# Designing an antibody against a D-alanyl carrier protein

How does an antibody grip a small, acidic protein whose surface mixes oily side chains with charged ones? On this D-alanyl carrier protein from Actinomycetota, the site spans helices and loops. Covering its nonpolar parts releases water, but any polar group buried along the way needs a new partner.

Target sequence: MDKQELEASVLDLLADICDDDAVREERDVDLFDAGLLDSMAAIELLVAIEDRFGVEIAPTAVKREEMNTVNKIIEQIGKRL

Starting antibody Fv: VH: QVQLVQSGAEVKKPGSSVKVSCKASGGSVSTFGISWVRQAPGQGLEWMGWIFSYWDLINYAQKFQGRVIITADESSNTAYMELNSLKSEDTAVYYCAKDPRDFGKSLTRDNGPYLDIWGQGTMVTVSS VL: DIVLTQTPLSLPVSLGDQASISCRSSQSLLHSNGNLFLHWYLQKPGQSPKLLIYKASNRASGVPDRFSGSGSGTDFTLKISRVEAEDLGVYFCSQSVVVPLYTFGAGTKLELK

Predicted starting complex, target first:
């Protein structure tokens, strides 16, 4: 999967999880502070990442601050591919 | 193998607060999600909120927003639920319960969410 | 919000009877991965609830095979093939499709005639 394909797939996933297309444009906004990603959805995102990319990110393997923006999420997935 | 043991029964006056503890064993309180559920006498089950303390993720049911505080203390391996401004209708048994998913491992929807382990319950009576 | 409606609210039985309990959801509980996020709990008198069935049809550890769950989308059924004394209590259905989590039905009391 090239970098553009990865980014497009992650944006689609996040738009679904957050139920908001704002995530496609707000790449460096803290998703929790912006109200785009709530507490329960954050856990479901990690499940969906495994389902879609085959990438395992246990919740305690990362700090919340390493997963709190679209760009950081792309980075975490990309380095585990 | 995880067990949840709650603090003892409490009798409270209207307007006061109660803080119920839920001590985990067989696992760390920071590596799984803990919910609080209450049951008024002769009534059904009512979800109050949830915590995953490793990420400081907390979510409250709308009905309790502003009155409930859910916390966890990793050093004592204990979760807490505090309910403020008590009324007689808050008389209930309060349960803690956990999600089967181990957040120290990869999560799947095959293992949750649902509530697989429950504490024994804590009776809170609010009367004058 | 998802509403779960259980029927009947009270189910009088004799030991050895077959019992059937219904849970109807105001919205589909089918996830895109094909799983149904409807669960059943049993609360025996004086005890905390215990997980009985998860994801519509899976028995929790230690649950006898006389218990079975089934359903589709919005309509779910719990069946007990032969009621034993230890099965008496209140049965709750619950959903966990997505936040806010854990809506419960009002309960069905399984009791002796």
């Amino acid at each position: 999967m090239d970098k553009q394909e990865l980014e497009a797939s992650v944006l689609d996933l996040l738009a679904d999880i957050c139920d908001d297309d704002a995530v496609r444009e707000e790449r460096d906004v803290d998703l929790f502070d912006a109200g785009l990603l709530d507490s329960m959805a954050a856990i479901e995102l990690l499940v969906a990442i495994e389902d879609r990319f085959g990438v395992e990110i246990a919740p305690t393997a990362v700090k919340r601050e390493e997963m709190n923006t679209v760009n950081k999420i792309i980075e975490q997935i990309g380095k585990r591919l | 193998q995880v067990q949840l043991v709650q603090s003892g029964a409490e009798v409270k006056k209207p307007g006061s607060s109660v803080k119920v503890s839920c001590k985990a064993s067989g696992g760390s309180v920071s590596t799984f999600g803990i919910s609080w559920v209450r049951q008024a006498p002769g009534q059904g089950l009512e979800w109050m909120g949830w915590i995953f303390s490793y990420w400081d993720l907390i979510n409250y049911a709308q009905k309790f927003q502003g009155r409930v505080i859910i916390t966890a203390d990793e050093s004592s391996n204990t979760a807490y639920m505090e309910l403020n401004s008590l009324k007689s209708e808050d008389t209930a048994v309060y349960y803690c319960a956990k999600d089967p998913r181990d957040f120290g491992k990869s999560l799947t929807r095959d293992n949750g969410p649902y509530l697989d382990i429950w504490g024994q319950g804590t009776m809170v009576t609010v009367s004058s | 919000d998802i509403v779960l409606t259980q029927t009947p609210l009270s189910l009088p039985v004799s030991l050895g009877d077959q019992a059937s309990i219904s849970c109807r959801s105001s919205q589909s509980l089918l996830h895109s991965n094909g799983n149904l996020f409807l669960h059943w709990y049993l609360q025996k008198p004086g005890q905390s609830p215990k997980l009985l069935i998860y994801k519509a049809s899976n028995r929790a550890s230690g649950v006898p095979d006389r218990f079975s769950g089934s359903g589709s989308g919005t309509d779910f059924t719990l069946k007990i093939s032969r009621v034993e004394a230890e099965d008496l209590g209140v049965y709750f259905c619950s959903q966990s499709v997505v936040v806010p989590l854990y809506t419960f039905g009002a309960g069905t009391k399984l009791e002796l005639k």

Binder residues carry HC or LC for heavy or light chain, and unlabelled residues belong to the target. Numbering is sequential along each chain. Every structure and outcome here is computed, and none has been checked by experiment.

At the start, HC Trp55 lies among Phe32, Ala42, Leu46, Val62, Arg64 and Met67, while HC Leu57 and HC Phe103 flank Ile43. Each variant is built on the running best and compared with it.

## Variant 1

HC Phe52 rests against Ile43 and Pro59, and LC Pro100 has no lasting contact. What follows from HC Phe52Trp with LC Pro100Ser?

Prediction: A large gain, and both replacements are carried forward. HC Trp52 touches only Pro59, and LC Ser100 makes no lasting contact. HC Trp55 adds Lys63 and LC Val99 adds Ile43, although HC Tyr54 loses its hydrogen bond to the Thr60 backbone. Neighbouring residues may fit better, but neither replacement can be credited alone.

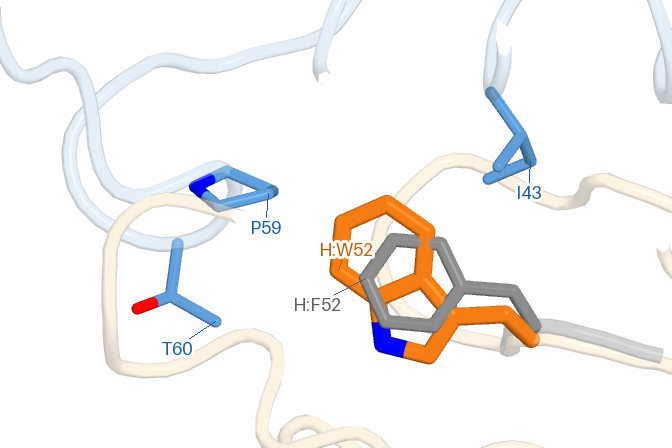
HC Phe52Trp near Ile43, Pro59 and Thr60, with the old side chain gray, the new one orange and target residues blue. Each close-up shows one of several predicted models, with close polar atoms joined by dashes; a bond that most other predictions lack is treated as absent in the text.

## Variant 2

HC Ser30 grazes Thr60. HC Phe103 covers Ile43 and Pro59 while its backbone hydrogen-bonds to Thr60. How do HC Ser30Asp and HC Phe103Lys fare?

Prediction: The predicted effect is strongly negative, and no reliable binding arrangement emerges. Placing lysine's charge against a nonpolar patch is a plausible cause.

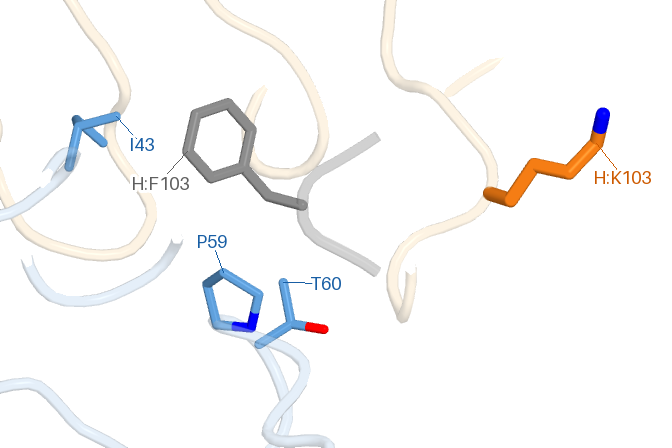
HC Phe103Lys, overlaid on the earlier pose, near Ile43, Pro59 and Thr60.

## Variant 3

HC Ser30 and HC Tyr54 meet Thr60, and HC Arg101 brushes Ile43. HC Trp55 fills the pocket around Phe32 and Leu46, hydrogen-bonding to Pro59, Val62 and Arg64. What about HC Ser30Gly, HC Tyr54Arg, HC Trp55Gly and HC Arg101Lys?

Prediction: This variant comes out far behind in the prediction, with its placement uncertain. Glycine leaves nothing to fill the pocket, which probably contributes.

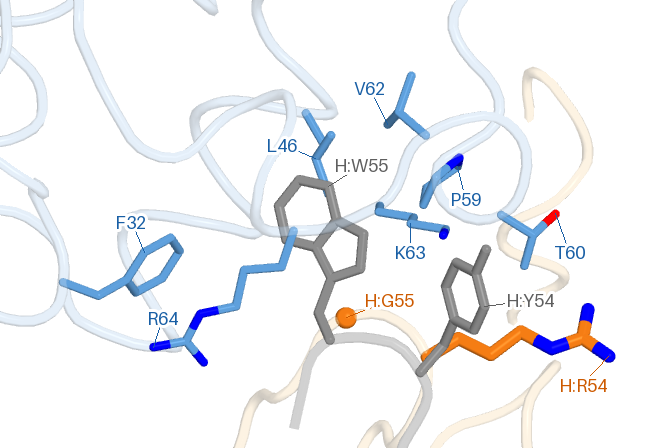
HC Trp55Gly and HC Tyr54Arg, overlaid on the earlier pose, near Phe32, Leu46, Thr60 and Arg64.

## Variant 4

HC Arg101 lightly touches Ile43, and HC Lys105 skims Ala58 and Pro59. What happens with HC Arg101Leu and HC Lys105Ile?

Prediction: Predicted affinity is much lower. HC Leu101 finds no steady partner, and the HC Ile105 backbone hydrogen-bonds to Glu56. HC Phe103 loses a backbone bond to Thr60, and HC Trp55 loses Val62 and Lys63. Removing two positive charges near an acidic target may also cost attraction.

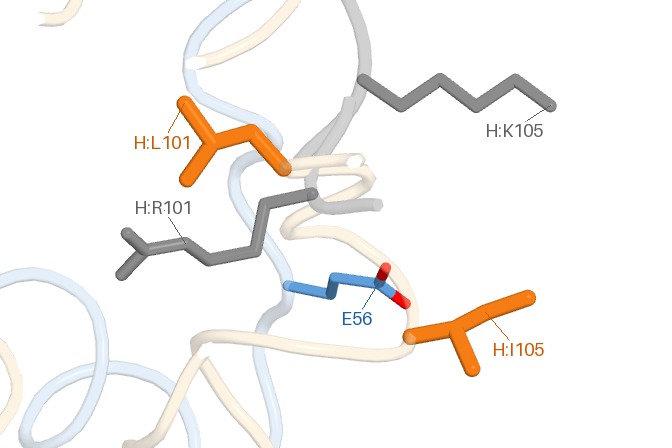
HC Lys105Ile and HC Arg101Leu with Glu56, the old binder overlaid on the new pose.

## Variant 5

HC Trp55 occupies its pocket, while HC Ser106 hydrogen-bonds to Glu50 and touches Glu56. Where do HC Trp55Thr and HC Ser106Pro lead?

Prediction: To a large predicted loss, without a dependable pose. Threonine is probably too small for the pocket, and proline has no hydroxyl to offer Glu50.

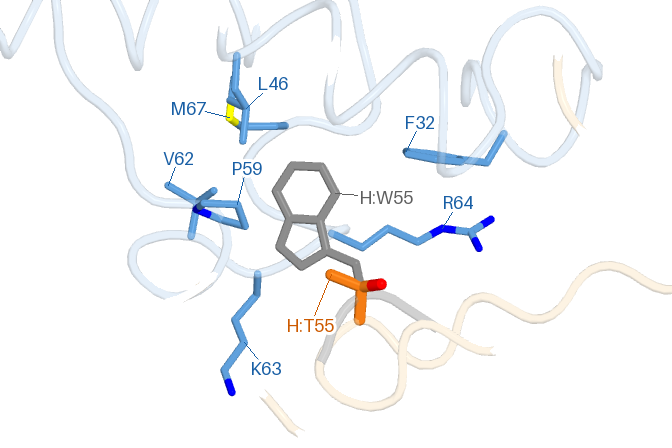
HC Trp55Thr near Phe32, Leu46, Val62, Arg64 and Met67.

## Variant 6

HC Gly104 grazes Ala58 and Thr60, LC Val99 meets Ile43, and HC Pro100 and LC Phe37 lack steady contacts. What do HC Pro100Asn, HC Gly104Asp, LC Phe37Tyr and LC Val99Leu do?

Prediction: They are predicted to strengthen binding, and all four join the running best. HC Asp104 hydrogen-bonds to Thr60, LC Leu99 only brushes Ile43, and the other two stay out of steady contact. The backbones of HC Leu107 and HC Thr108 now bond to Glu50, and HC Arg109 forms a salt bridge with Glu56. This polar network may outweigh the lost contacts of HC Trp55 with Val62 and HC Phe103 with Ile43.

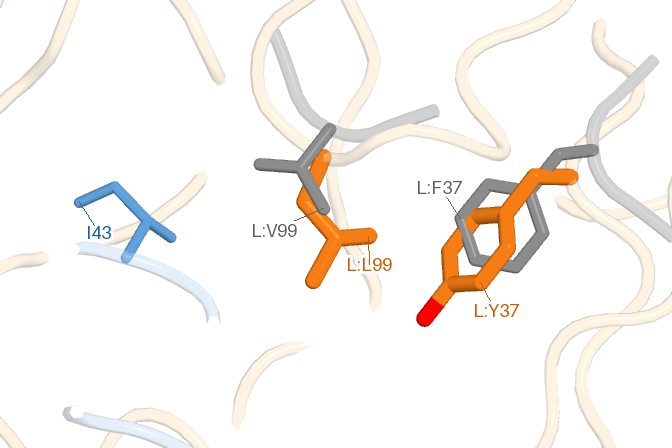
LC Val99Leu and LC Phe37Tyr, shown with Ile43.

## Variant 7

HC Leu57 nestles among Phe32, Ser39, Ala42 and Ile43. HC Tyr54 touches Thr60, HC Ser106 bonds to Glu50, and LC Leu99 brushes Ile43. What comes of HC Tyr54Phe, HC Leu57Tyr, HC Ser106Val and LC Leu99Ile?

Prediction: Predicted affinity is far lower. HC Phe54 adds Pro59 and LC Ile99 skims Met40 and Glu44, but HC Tyr57 keeps only Ser39 and HC Val106 meets Glu50 without a hydrogen bond. HC Trp55 loses Lys63, Met67 and its bond to Arg64, suggesting that a bulky neighbour unsettles it.

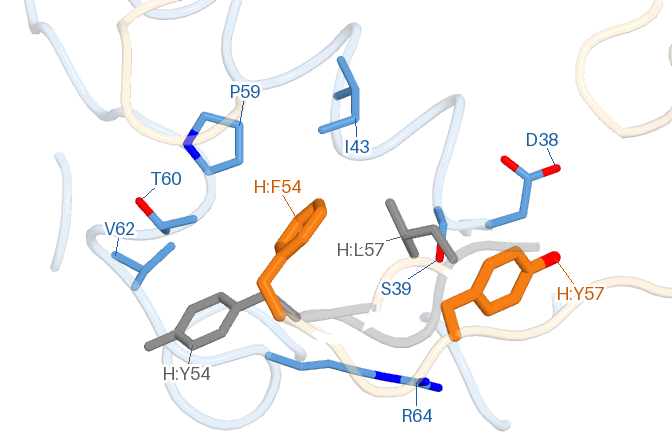
HC Leu57Tyr and HC Tyr54Phe near Ser39, Ile43, Pro59 and Thr60.

## Variant 8

HC Tyr54 again starts against Thr60, and HC Leu57 against Phe32, Ser39, Ala42 and Ile43. How does HC Tyr54Phe fare with HC Leu57Thr?

Prediction: The pair is predicted to weaken binding greatly. HC Phe54 retains Thr60, HC Thr57 reaches only Ser39 and Met40, and HC Trp55 loses Phe32, Leu46 and Met67. Leucine's shape may support the tryptophan, though both this variant and the previous one also remove the HC Tyr54 hydroxyl.

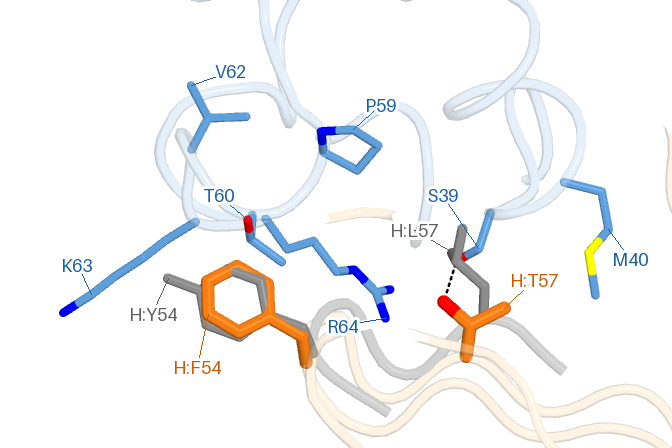
HC Leu57Thr and HC Tyr54Phe near Ser39, Met40 and Thr60.

## Variant 9

HC Ser30 grazes Thr60, HC Arg101 grazes Ile43, HC Phe103 engages Pro59 and Thr60, and LC Leu101 touches Met40. What follows from HC Ser30Pro, HC Arg101Met, HC Phe103Leu and LC Leu101Tyr?

Prediction: The predicted effect is sharply negative. All four positions keep their contacts, so these explain little. Elsewhere, some contacts appear, but HC Thr108 loses its backbone bond to Glu50 and HC Arg109 its salt bridge to Glu56.

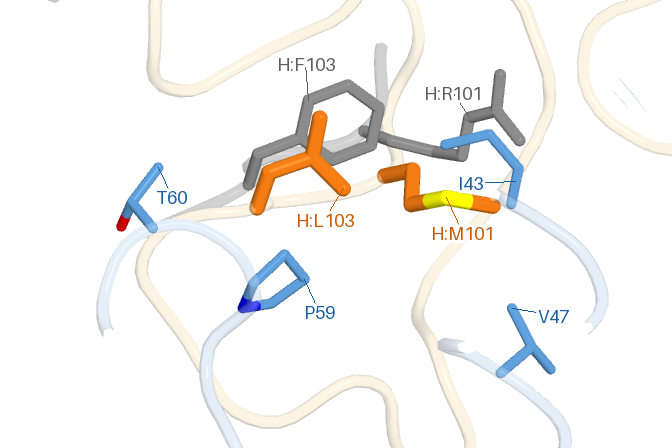
HC Phe103Leu and HC Arg101Met near Ile43, Val47, Pro59 and Thr60.

## Variant 10

HC Ser30 skims Thr60, HC Leu57 sits by Phe32 and Ile43, HC Phe103 covers Pro59, and HC Ser106 bonds to Glu50. What about HC Ser30Trp, HC Leu57Ile, HC Phe103Ser and HC Ser106Ile?

Prediction: They come out well behind in the prediction, with no trustworthy pose. Serine over a nonpolar patch and isoleucine beside a carboxylate both look like poor matches.

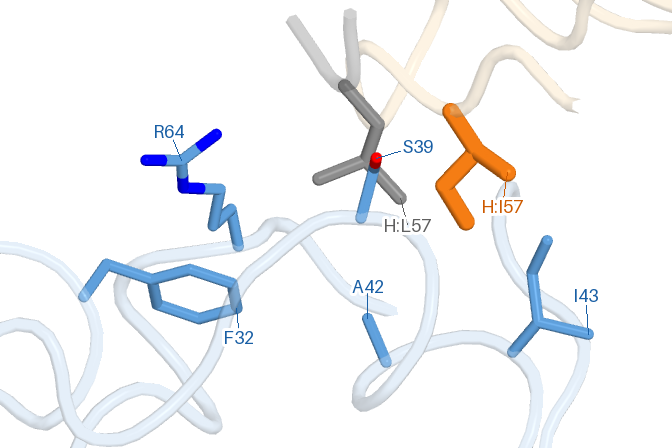
HC Leu57Ile near Phe32, Ser39, Ala42 and Ile43.

## Variant 11

HC Tyr54 touches Thr60, and HC Asp104 hydrogen-bonds to it. HC Asn59 skims Ser39 and Met40, and LC Ser100 skims Met40. What do HC Tyr54Leu, HC Asn59Asp, HC Asp104Leu and LC Ser100Thr bring?

Prediction: A large predicted loss. HC Asp59 bonds to Ser39 and LC Thr100 also grazes Ile43, while both leucines touch Thr60 without bonding. The backbone bonds to Glu50 vanish and HC Arg109 switches from Glu56 to Asp51, so the loop may have shifted unfavorably.

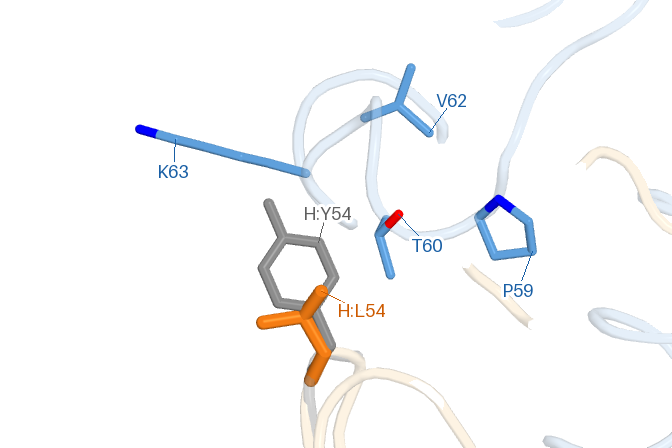
HC Tyr54Leu near Pro59, Thr60, Val62 and Lys63.

## Variant 12

HC Phe103 and HC Leu107 cover Pro59, the latter also meeting Val47. HC Lys105 skims Ala58 and Pro59, and HC Thr108 bonds to Glu50. How do HC Phe103His, HC Lys105Ile, HC Leu107Asp and HC Thr108Asp fare?

Prediction: Predicted affinity is much lower, and the binding geometry is unresolved. The new aspartates probably repel Glu50, and one displaces a nonpolar contact.

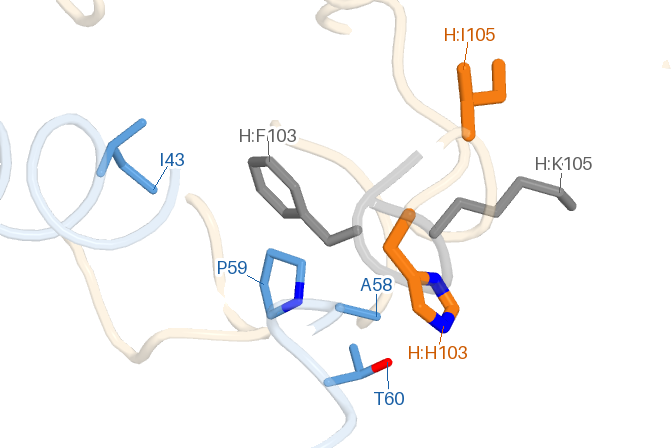
HC Phe103His and HC Lys105Ile, overlaid on the earlier pose, near Ile43, Ala58, Pro59 and Thr60.

## Variant 13

HC Arg109 forms a salt bridge with Glu56, HC Thr31 grazes Thr60, and LC His31 and LC Asn58 have no lasting contacts. What happens with HC Thr31Ser, HC Arg109Pro, LC His31Ser and LC Asn58Asp?

Prediction: The predicted effect is positive, and all four are kept. HC Pro109 settles against Val47 and Asp51, while the other three positions show unchanged contacts. HC Phe103 and LC Leu99 close onto Ile43. Nonpolar contact and a stiffer loop may repay the loss of the salt bridge and the backbone bonds to Glu50.

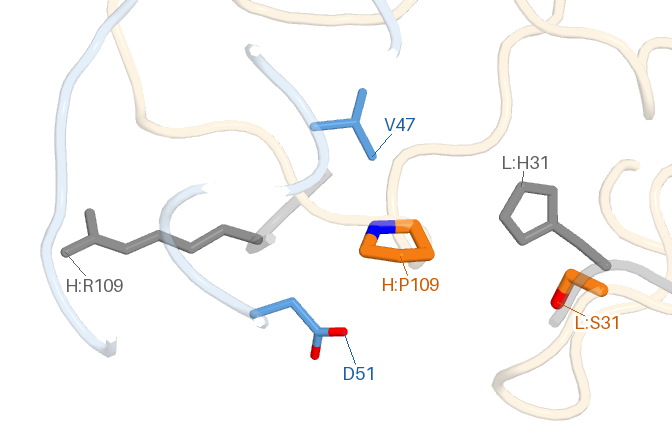
HC Arg109Pro and LC His31Ser with Val47 and Asp51, the old binder overlaid on the new pose.

## Variant 14

HC Trp52 touches Pro59, HC Leu107 touches Val47 and Pro59, and HC Pro109 meets Val47 and Asp51. The HC Ile58 backbone bonds to Ser39. What comes of HC Trp52Phe, HC Ile58Thr, HC Leu107Ile and HC Pro109Lys?

Prediction: They are predicted to weaken binding markedly. HC Phe52 adds Thr60, HC Thr58 keeps the backbone bond, and HC Ile107 adds Leu46. HC Lys109 pairs with Asp51 but leaves Val47, and HC Phe103 loses Ile43. A salt bridge here may be worth less than nonpolar cover.

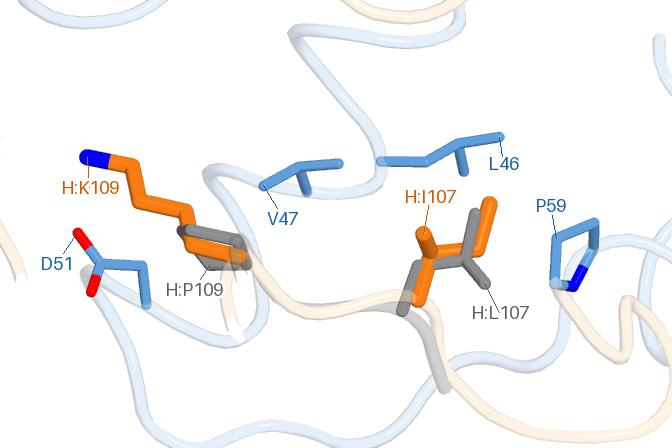
HC Leu107Ile and HC Pro109Lys near Leu46, Val47, Asp51 and Pro59.

## Variant 15

HC Trp52 and HC Phe103 lie on Pro59, HC Leu57 lies on Ser39, Ala42 and Ile43, and HC Asp104 bonds to Thr60. What about HC Trp52Tyr, HC Leu57Tyr, HC Phe103Tyr and HC Asp104Trp?

Prediction: The result is a steep predicted loss and an uncertain pose. Crowding or buried, unpartnered hydroxyls could be responsible.

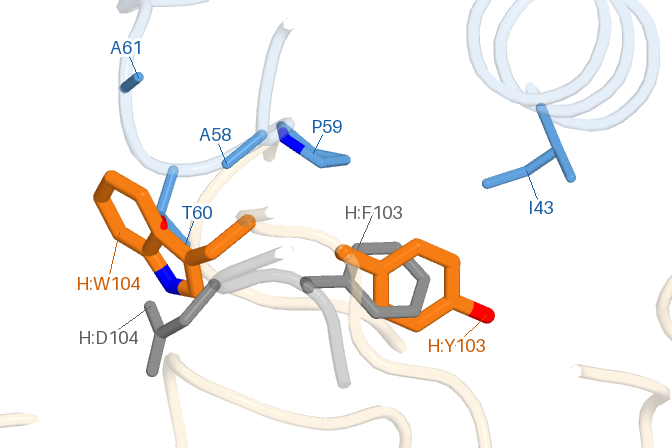
HC Phe103Tyr and HC Asp104Trp, overlaid on the earlier pose, near Ile43, Pro59 and Thr60.

## Variant 16

HC Trp52 touches Pro59, HC Trp55 fills its pocket, HC Ser106 meets Glu50 and Glu56, and LC Leu99 covers Ile43 and Val47. How do HC Trp52Phe, HC Trp55Gly, HC Ser106Lys and LC Leu99Phe fare?

Prediction: The variant comes out far behind in the prediction. HC Lys106 forms salt bridges with both glutamates, HC Phe52 adds Thr60, and LC Phe99 adds Glu44. HC Gly55, however, merely brushes Arg64, and the new contacts apparently cannot pay for an empty pocket.

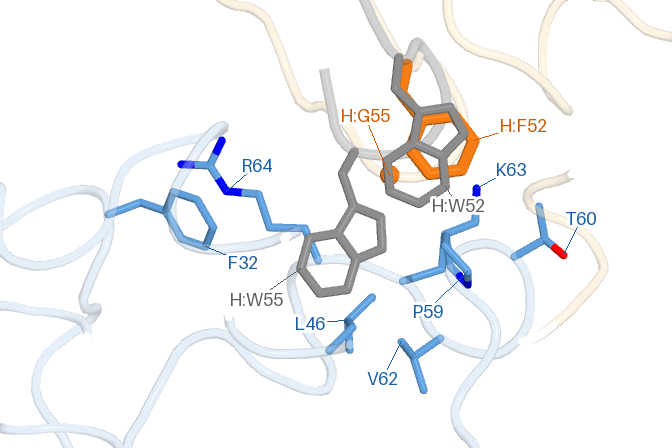
HC Trp55Gly and HC Trp52Phe near Phe32, Leu46, Pro59 and Arg64.

## Variant 17

HC Tyr54 touches Thr60, HC Phe103 covers Ile43 and Pro59, HC Ser106 bonds to Glu50, and HC Leu107 covers Val47 and Pro59. What follows from HC Tyr54Gln, HC Phe103Tyr, HC Ser106Gly and HC Leu107Gly?

Prediction: The predicted effect is heavily negative, and no convincing placement is found. Adjacent glycines remove contacting side chains and probably loosen the loop.

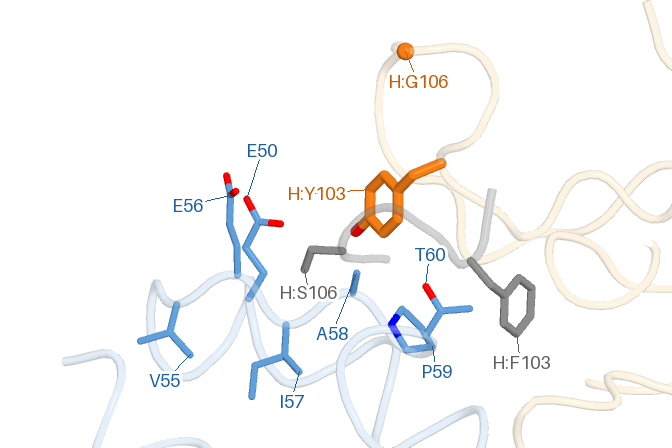
HC Phe103Tyr and HC Ser106Gly, overlaid on the earlier pose, near Glu50, Glu56, Pro59 and Thr60.

## Variant 18

HC Trp52 touches Pro59, HC Pro109 meets Val47 and Asp51, LC Leu99 covers Ile43 and Val47, and LC Ser100 grazes Ile43. What do HC Trp52Phe, HC Pro109Val, LC Leu99Ile and LC Ser100Asn do?

Prediction: Predicted affinity is lower. HC Phe52 adds Thr60 and LC Asn100 bonds to the Ser39 backbone, but HC Val109 has no steady contact and LC Ile99 trades Val47 for Glu44. Reduced cover of Val47 may explain the loss.

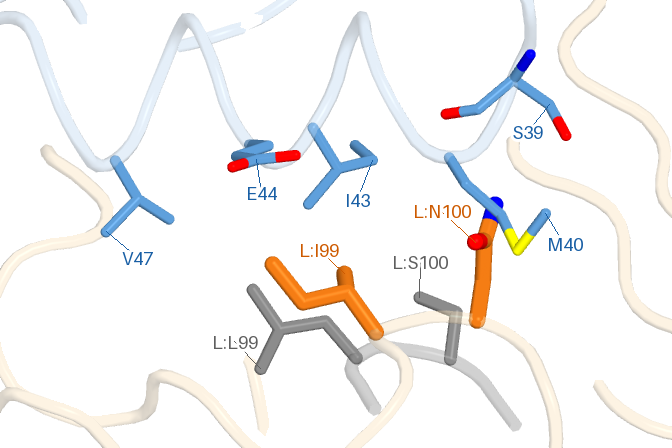
LC Leu99Ile and LC Ser100Asn near Ser39, Ile43, Glu44 and Val47.

## What this target wants from a binder

The overall best is variant 13, which includes the replacements from variants 1 and 6. Its modelled interface is confident, and it comes out far ahead of the start in the prediction.

Final design: VH: QVQLVQSGAEVKKPGSSVKVSCKASGGSVSSFGISWVRQAPGQGLEWMGWIWSYWDLINYAQKFQGRVIITADESSNTAYMELNSLKSEDTAVYYCAKDNRDFDKSLTPDNGPYLDIWGQGTMVTVSS VL: DIVLTQTPLSLPVSLGDQASISCRSSQSLLSSNGNLYLHWYLQKPGQSPKLLIYKASDRASGVPDRFSGSGSGTDFTLKISRVEAEDLGVYFCSQSVVLSLYTFGAGTKLELK

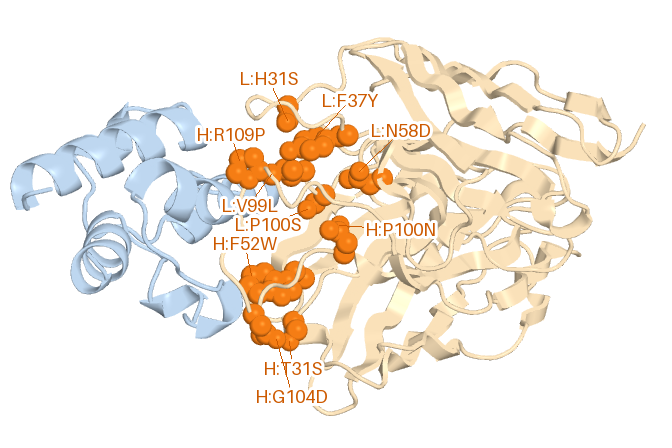
The final complex, with the target pale blue, the binder pale orange and side chains that differ from the start as orange spheres.

Because replacements come in groups, preferences at single positions are inferences. The predictions favor tryptophan at HC 55, filling the pocket of Phe32, Leu46 and Met67 and hydrogen-bonding to the Val62 backbone, with leucine beside it at HC 57. They favor nonpolar cover of Ile43, Val47 and Pro59 by HC Trp50, HC Trp52, HC Phe103, HC Leu107, HC Pro109 and LC Leu99.

Around that core, they favor small polar partners: HC Asp104 for Thr60 and HC Ser106 for Glu50. Backbone hydrogen bonds from HC Ile58 to Ser39 and HC Phe103 to Thr60 complete the fit, with HC Tyr54 resting against Thr60.

The predictions disfavor shrinking HC Trp55, reshaping HC Leu57, putting polar or charged groups at HC 103, placing acids near Glu50, and removing the charge of HC Arg101. Although the target is acidic, they do not favor extra salt bridges at the expense of nonpolar contact.